Mutating a minibinder against a 2'-5' RNA ligase family protein

The starting design was a 64-residue, three-helix minibinder that lay across loops, strands and a helical patch of its target, a 2'-5' RNA ligase family protein from Candidatus Chloroploca. Every structure and every effect on binding described here came from computation, not experiment.

Target sequence: MHTGVIELFLDSHAEAAVRDLWATLSRLLGTPRLDAYGMRPHVTVLAGSQLHTYTLRPLLSAIAATTAPFEISFATAATFLARDGIVFLAPTPTLALLQIQQTLYQAVVATGMSVGSHYAPETWIPHCTLAVGLTDAQAARAIAICREYVVAIYGRIVALGAVDIRPEQPYERYVLSLCGGAGPSSP

Starting design: SKYDKYAKIIRRFFGKDLDDAEINFLIALFVKQYGDDFDLDDDDDDDDDDIEKLYDLLVSFMML

Co-folded model of the target and the binder:
């Protein structure tokens, strides 16, 4: 049993703001903080049991080398209708965000791999997870807490992460800085 | 017990010395998702299928 995951990571200021919100939600809801489990604030762009990220590392390096860091903003807290107990920050779905996900999707499927059905570009709901395992009452309260403590979080996507997760094996994320536009002609 | 077995699996999966509240949270998620016929105090020979379901939950948790 194996699962591959490809993620986007935030700049350090935006990451710290999400971690602060994780701590606030944990304190007020009585739930464990997500970072207690080694999680880092992220936006997952692809995942699946047939996604093998180790063999994709040269492709991911090429994409990271040609992708500039880009703006992301979170002004919405939401929950899924079909998946219980998850509250998340929903980013503004800018063309840059949708394009990086589509680029990665098409590059992966061109190798003959597949991804989970929620990660096709036409069905993907971008999100940054804040809390899981909530009751309906806790989810409503989590959204109210977000409104009290956060107006918006603004930042940049600065890195791409890839990991292959298998039971009973250690795993390590392969993290690549987005370096596109770093040449002499960049302002 | 199943609780002790699952707690060991969870600690090993994350490679961290998680406290009881952190462990109990994940076990409660597992019971909620799979658990109408599931008894944590039972020492019977519950099979590799339940362990596979626990790993599926842990991997899904990491994907979120």
């Amino acid at each position: 049993m194996h699962t591959g995951v490809i993620e986007l990571f935030l700049d350090s200021h935006a990451e710290a703001a999400v971690r602060d919100l994780w701590a606030t939600l944990s304190r007020l809801l009585g739930t464990p903080r997500l970072d207690a489990y080694g999680m880092r604030p992220h936006v997952t762009v692809l995942a699946g049991s047939q996604l093998h990220t180790y063999t994709l590392r040269p492709l991911l390096s090429a994409i990271a080398a040609t992708t500039a860091p880009f703006e992301i903003s979170f002004a919405t807290a939401a929950t899924f209708l079909a998946r219980d107990g998850i509250v998340f920050l929903a980013p503004t779905p800018t063309l840059a965000l949708l394009q990086i996900q589509q680029t990665l999707y098409q590059a992966v499927v061109a190798t003959g791999m597949s991804v989970g059905s929620h990660y096709a570009p036409e069905t993907w709901i971008p999100h940054c997870t804040l809390a899981v395992g909530l009751t309906d009452a806790q989810a409503a309260r989590a959204i109210a807490i977000c409104r009290e403590y956060v107006v918006a979080i603004y930042g940049r996507i600065v890195a791409l992460g890839a990991v292959d997760i298998r039971p009973e094996q250690p795993y390590e994320r392969y993290v690549l800085s987005l370096c596109g536009g770093a040449g002499p002609s960049s302002p | 017990s199943k609780y002790d077995k699952y707690a060991k699996i969870i600690r090993r999966f994350f490679g961290k010395d998680l406290d009881d509240a952190e462990i109990n949270f994940l076990i409660a998620l597992f019971v909620k998702q799979y658990g109408d016929d599931f008894d944590l105090d039972d020492d019977d020979d519950d099979d590799d299928d339940d362990i596979e379901k626990l790993y599926d939950l842990l991997v899904s948790f990491m994907m979120l």

The binder gathered Phe14, Lys16, Leu18, Glu22 and Leu26 around the target's helical Tyr37. From its second helix, Phe25 reached target Pro32 and Val132, and Leu29 met target Gly133. Its C-terminal end lay against the strands, where Met63 and Leu64 made backbone hydrogen bonds to target Thr44 and His42, respectively. Each mutant was made from the best binder so far, the parent sequence.

1. The Glu22Ser mutant was compared with the starting design, and its predicted binding was about the same. In helix 2, the glutamate had rested against target Pro32, Ala36 and Tyr37. The shorter serine reached only Tyr37 but kept the backbone hydrogen bond to it, suggesting that the Pro32 and Ala36 contacts added little. The mutation was not kept.

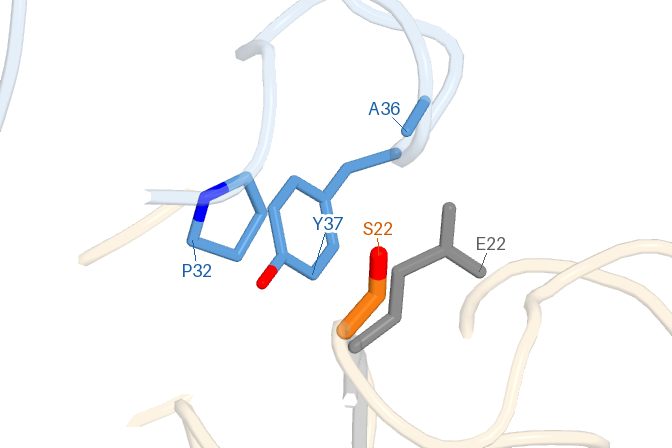
Glu22Ser, with the old side chain in gray, the new one in orange, and target Pro32, Ala36 and Tyr37 in blue. Here and below, any dashes link polar atoms that lie close in one sampled model; some don't hold up in repeat predictions, and the text doesn't count them.

2. With Lys16Gln and Leu29Asn, predicted binding improved over the parent sequence. In the loop after helix 1, Gln16 stayed against target Tyr37 and Gly38 but gave up Ala36. In helix 2, Asn29 met target Gly133 as the leucine had, and an amide may suit that loop's backbone better. Binder Phe13 also gained a backbone hydrogen bond to target Tyr171, while binder Phe25 traded target Val132 for Gly133. Neither mutation was tested alone, and both were carried forward.

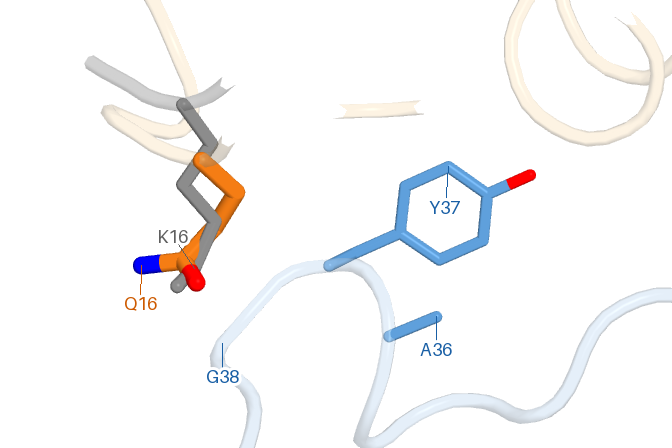
Lys16Gln beside target Ala36, Tyr37 and Gly38.

3. Gln16Lys with Met63Gln weakened predicted binding. The restored lysine regained target Ala36. At the end of helix 3, Gln63 formed a hydrogen bond to target Thr3 but lost the methionine's contact with target Val5, and the bond from binder Phe13 to target Tyr171 disappeared. Either the reversion or the loss of nonpolar packing could have been responsible, and the parent sequence stayed.

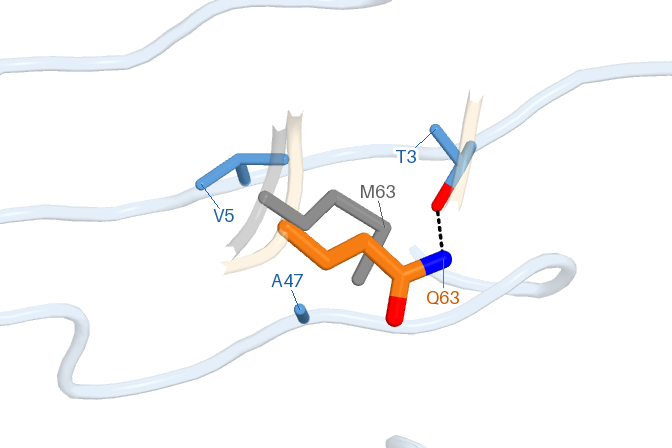
Met63Gln with target Thr3, Val5 and Ala47.

4. Ile27Leu came out as affinity-enhancing in the prediction. Neither side chain at this helix 2 position made a lasting contact with the target, and the only change elsewhere was that binder Phe61 lost target Leu34 and Met39. The contacts did not explain the gain, although leucine generally suits a helix better than the β-branched isoleucine. Leu27 joined the parent sequence.

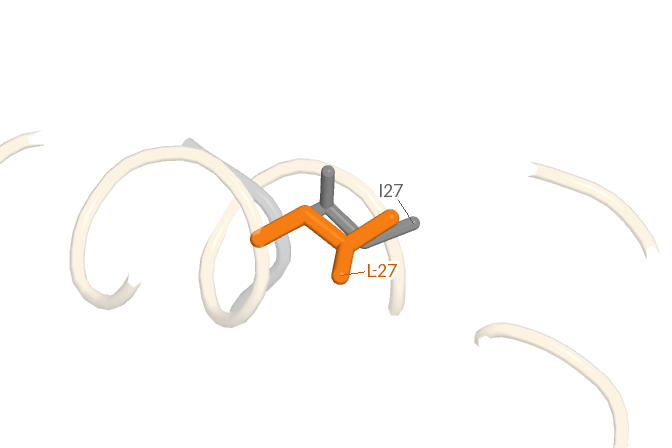
Ile27Leu, with no target residue near enough to be drawn.

5. The mutant carrying Ala21Leu and Met63Asp was set against the parent sequence, and its modelled binding was inferior. Leu21 in helix 2 settled onto target Pro32, which the alanine had only grazed. Asp63, however, lost target Val5 and Ala47 and the backbone hydrogen bond to Thr44. Hydrogen bonds from binder Asn29 and Leu64 to target Gly133 and Thr129 also went. A short, charged side chain probably fitted poorly where methionine had covered nonpolar groups. Both mutations were dropped.

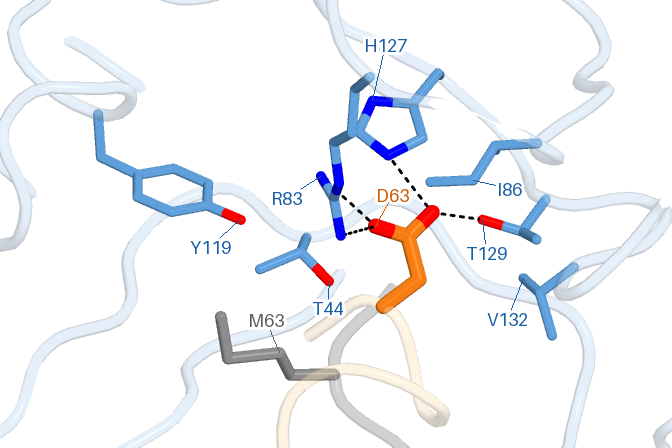
Met63Asp among target residues including Thr44, Tyr119, His127 and Thr129.

6. For Glu22Trp with Tyr55Asn, predicted binding deteriorated sharply. The binder could no longer be placed reliably, so there were no new contacts to read. Tryptophan may have crowded target Pro32, Ala36 and Tyr37, where the glutamate had sat. Alternatively, the binder may have missed the helix 3 tyrosine, which had lain against target Met1, Pro167 and Glu168. The pair was discarded.

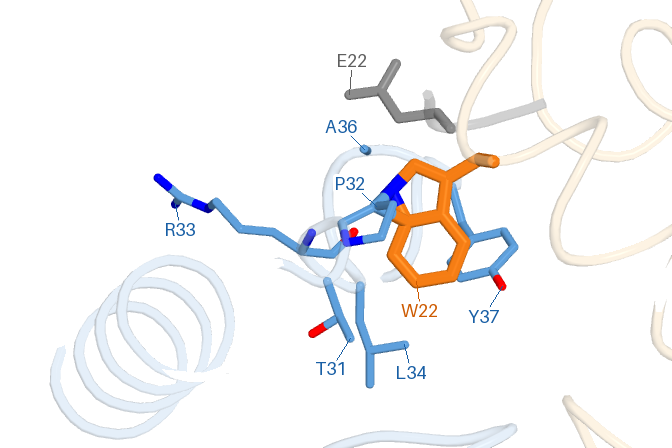
Glu22Trp near target residues including Pro32, Ala36 and Tyr37.

7. Asn24Asp had no appreciable effect on computed binding. This helix 2 position held no persistent contact with the target as either amide or carboxylate, so the added charge presumably had little to act on. The parent sequence kept its asparagine.

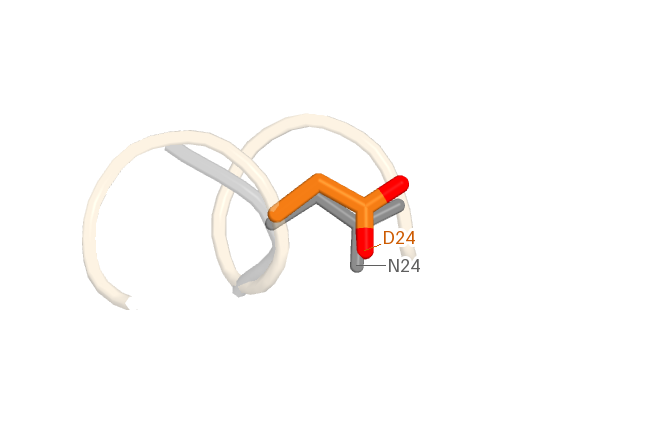
Asn24Asp, with no target residue within drawing distance.

8. The combination of Lys32Asn and Phe61Lys was predicted to lower affinity greatly, and it gave no dependable binding arrangement. Lys32 in helix 2 had merely brushed target Leu134 and Thr135, whereas Phe61 in helix 3 had pressed against target Val132. Putting a charge at that hydrophobic contact seemed the likelier cause, though the mutations were not separated. Neither was retained.

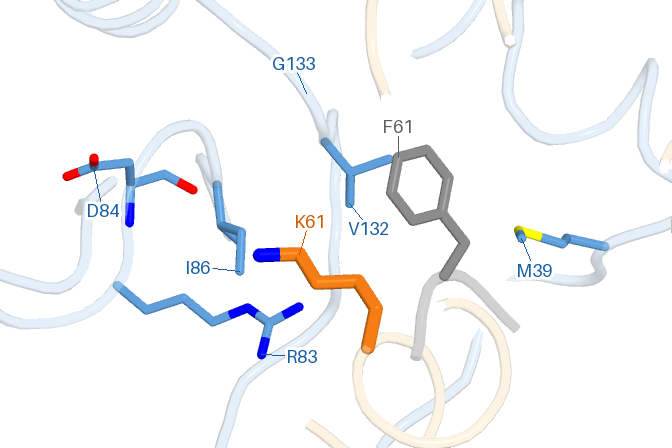
Phe61Lys, laid onto the earlier design's pose, near target Met39, Ile86, Val132 and Gly133.

9. Set beside the parent sequence, the mutant with Leu18Ile and Phe25Asp was far inferior in predicted binding. Its position on the target was uncertain. Previously, Leu18 in the binder's loop had touched target Tyr37, and Phe25 in helix 2 had spread over target Thr31, Pro32 and Gly133. Aspartate could hardly replace that broad ring, but the altered branching at position 18 may also have mattered. Both were set aside.

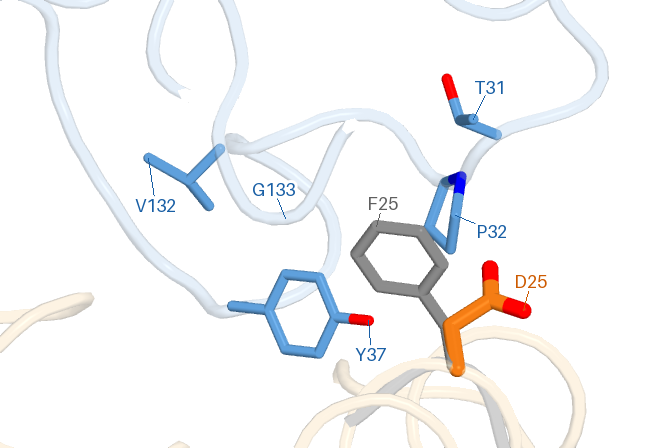
Phe25Asp, superimposed on the earlier design's pose, with target Thr31, Pro32, Tyr37, Val132 and Gly133.

10. With Arg12Asn and Gln33Arg, modelled binding improved. In helix 1, Asn12 made a hydrogen bond to the backbone of target Glu168, where the arginine had held no stable contact. Position 33 in helix 2 engaged the target neither before nor after. Binder Met63 exchanged target Val5 for Thr3 and Gly48 and gained a backbone hydrogen bond to Tyr119, while binder Phe13 lost its bond to target Tyr171 and binder Tyr55 left target Met1. The Asn12 bond was a plausible contributor, but it was not isolated. Both mutations entered the parent sequence.

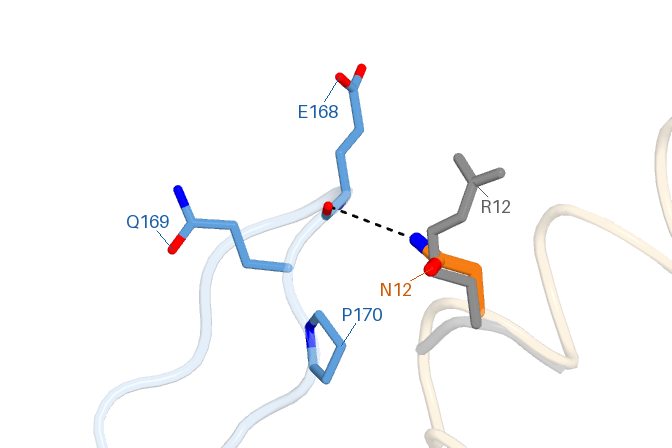
Arg12Asn beside target Glu168, Gln169 and Pro170.

11. Phe25Met with Tyr55Asn greatly weakened predicted binding and left no trustworthy model of the complex. The pair removed the helix 2 ring that had covered target Thr31, Pro32 and Gly133 and the helix 3 ring on target Pro167. Aromatic rings stack well on proline, so either loss could have been costly. Tyr55Asn had also been part of mutant 6, again with a partner. The parent sequence was unchanged.

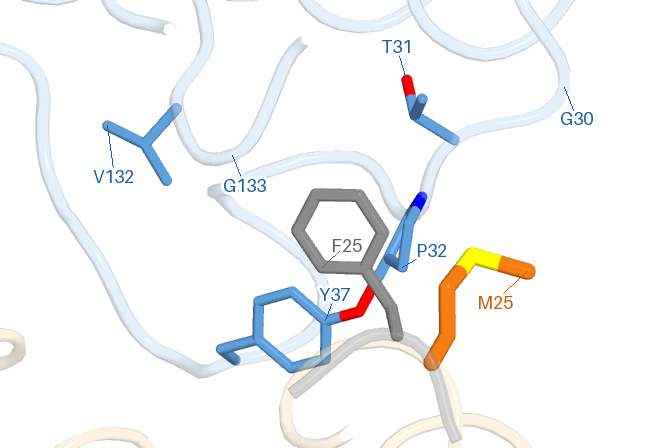
Phe25Met among target residues including Thr31, Pro32 and Gly133.

12. Leu57Phe with Met63Gln was computed to be affinity-lowering. Position 57 in helix 3 formed no lasting target contact with either residue. Gln63 only skimmed the surface around target Thr3 and Ala47, without the methionine's backbone hydrogen bond to target Tyr119. Binder Phe61 picked up target Tyr37 and Met39, but binder Asn29 and Leu64 lost their bonds to target Gly133 and Thr44. The C-terminal end may have been reseated less favorably, and the mutant was not kept.

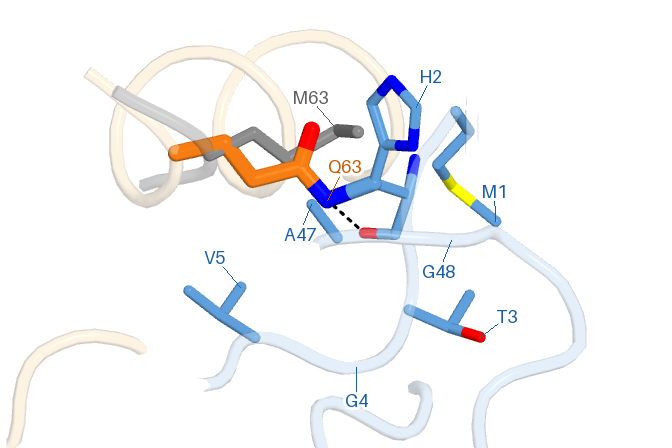
Met63Gln near target residues including Thr3, Val5, Ala47 and Gly48.

13. The mutant with Ala21Asp and Met63Gln was compared with the parent sequence, and its predicted binding was essentially indistinguishable. Asp21, like the alanine, scarcely reached target Pro32. This time Gln63 lost target Gly48 but kept Thr3, Ala47 and the backbone bond to Tyr119, and added a hydrogen bond to Thr3. Binder Phe13 regained its bond to target Tyr171. Glutamine thus seemed tolerable in some settings, which cautioned against blaming it alone for mutants 3 and 12. The parent sequence stood.

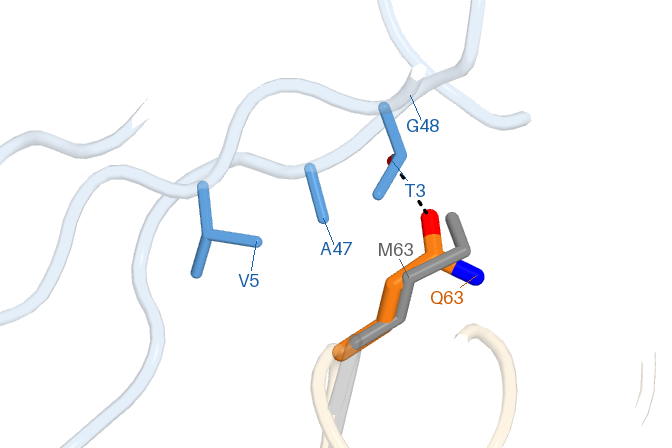
Met63Gln with target Thr3, Val5, Ala47 and Gly48.

14. For Phe14Leu, predicted binding deteriorated. The leucine in helix 1 still touched target Tyr37, but binder Gln16 came away from target Tyr37 and Gly38, and binder Met62 from target Ile165. The larger ring apparently helped to seat other parts of the interface as well as making its own contact. Phe14 was retained.

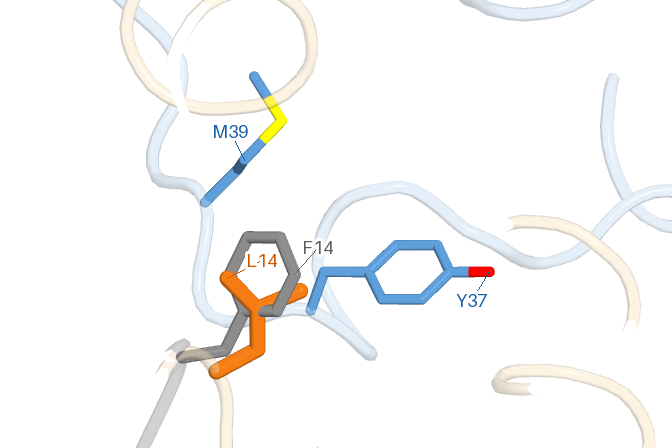
Phe14Leu beside target Tyr37 and Met39.

15. Leu18Tyr severely weakened modelled binding. The leucine had rested on target Tyr37, and with tyrosine in its place the binder found no convincing position. Since this was a lone mutation, the loss belonged to position 18, where a bigger, more polar ring probably could not be accommodated. The leucine stayed.

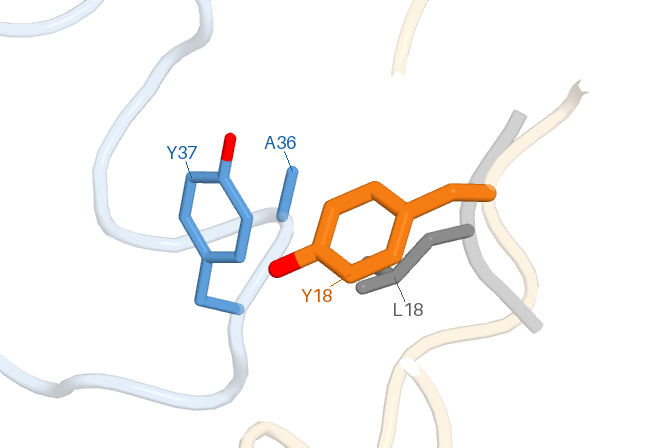
Leu18Tyr, laid onto the earlier design's pose, with target Ala36 and Tyr37.

16. Leu18Ile with Glu22Asp was strongly affinity-lowering in the prediction. Ile18 still met target Tyr37, but Asp22 kept only target Pro32, losing Ala36, Tyr37 and the backbone hydrogen bond that even serine had preserved. Binder Gln16 also lost target Tyr37 and Gly38, while binder Met63 left target Gly48 and gained a backbone bond to Thr44. The grip around the target's tyrosine appeared to have loosened, through either mutation or both, and neither was kept.

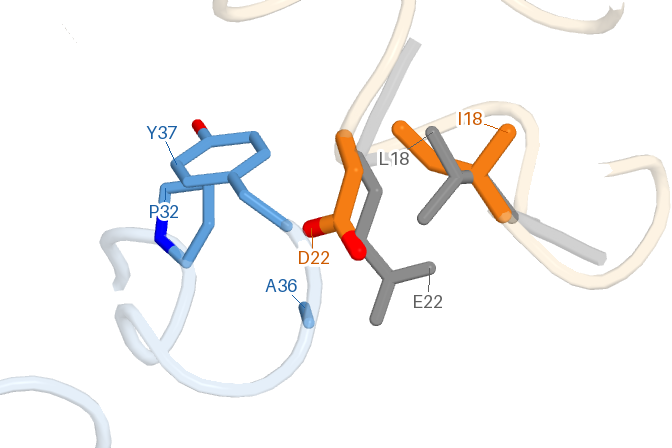
Glu22Asp and Leu18Ile with target Pro32, Ala36 and Tyr37.

17. Against the parent sequence, the mutant with Asn12Met and Leu18Val showed far poorer predicted binding, and no reliable complex emerged. Methionine lacked the amide with which Asn12 could bond to the backbone of target Glu168, and valine offered target Tyr37 a shorter, β-branched side chain. The result resembled those of the other mutants altered at position 18, although position 12 may have contributed. Both mutations were rejected.

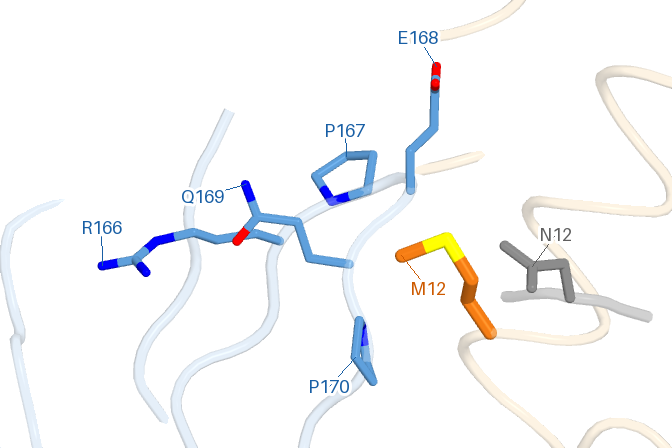
Asn12Met beside the target segment from Arg166 to Pro170.

The best design overall was mutant 10, which carried Arg12Asn, Lys16Gln, Ile27Leu, Leu29Asn and Gln33Arg. It was predicted to bind far better than the starting design, and its interface was modelled with confidence.

Final design: SKYDKYAKIIRNFFGQDLDDAEINFLLANFVKRYGDDFDLDDDDDDDDDDIEKLYDLLVSFMML

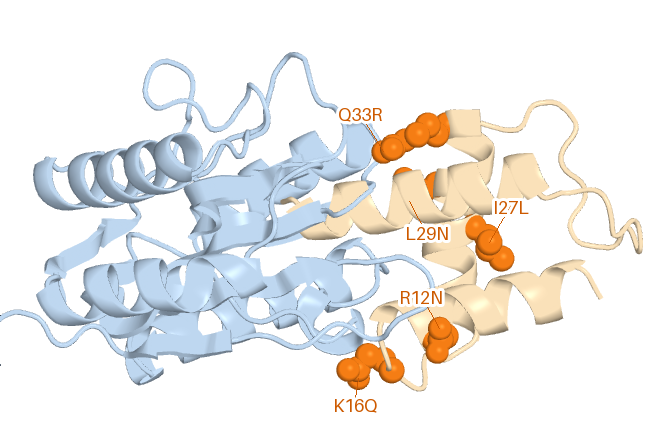
The whole final complex, with the target in pale blue, the binder in pale orange and the side chains that differ from the start as orange spheres.

The predictions favored, above all, a closely fitted hydrophobic cluster around target Tyr37, built from binder Phe14, Leu18 and Leu26 and flanked by Gln16 and Glu22. Phenylalanine did better than leucine at position 14, and every mutant that replaced Leu18 fared far worse, though only tyrosine was tried alone. Position 22 accepted glutamate or serine, both of which kept the backbone hydrogen bond to target Tyr37.

Along the target's loops, the favored design placed the aromatic Phe25 and Tyr55 on target Pro32 and Pro167, and the small amides of Asn12 and Asn29 at the backbone of target Glu168 and Gly133. These preferences all rested on paired mutations. At the binder's C-terminal end, nonpolar side chains did the packing: Phe61 on target Val132, Met62 on target Ile165 and Tyr171, Met63 on target Thr3, Ala47 and Gly48, and Leu64 on target Ile86 and Val132. Backbone hydrogen bonds to target His42, Thr44, Tyr119 and Thr129 secured that end. Away from the interface, leucine was preferred to isoleucine at binder position 27.

The predictions argued against reshaping binder Leu18 or shrinking Phe14. Less directly, they also argued against removing the rings at positions 25 and 55, placing tryptophan or aspartate at 22, and introducing lysine at 61 or aspartate at 63.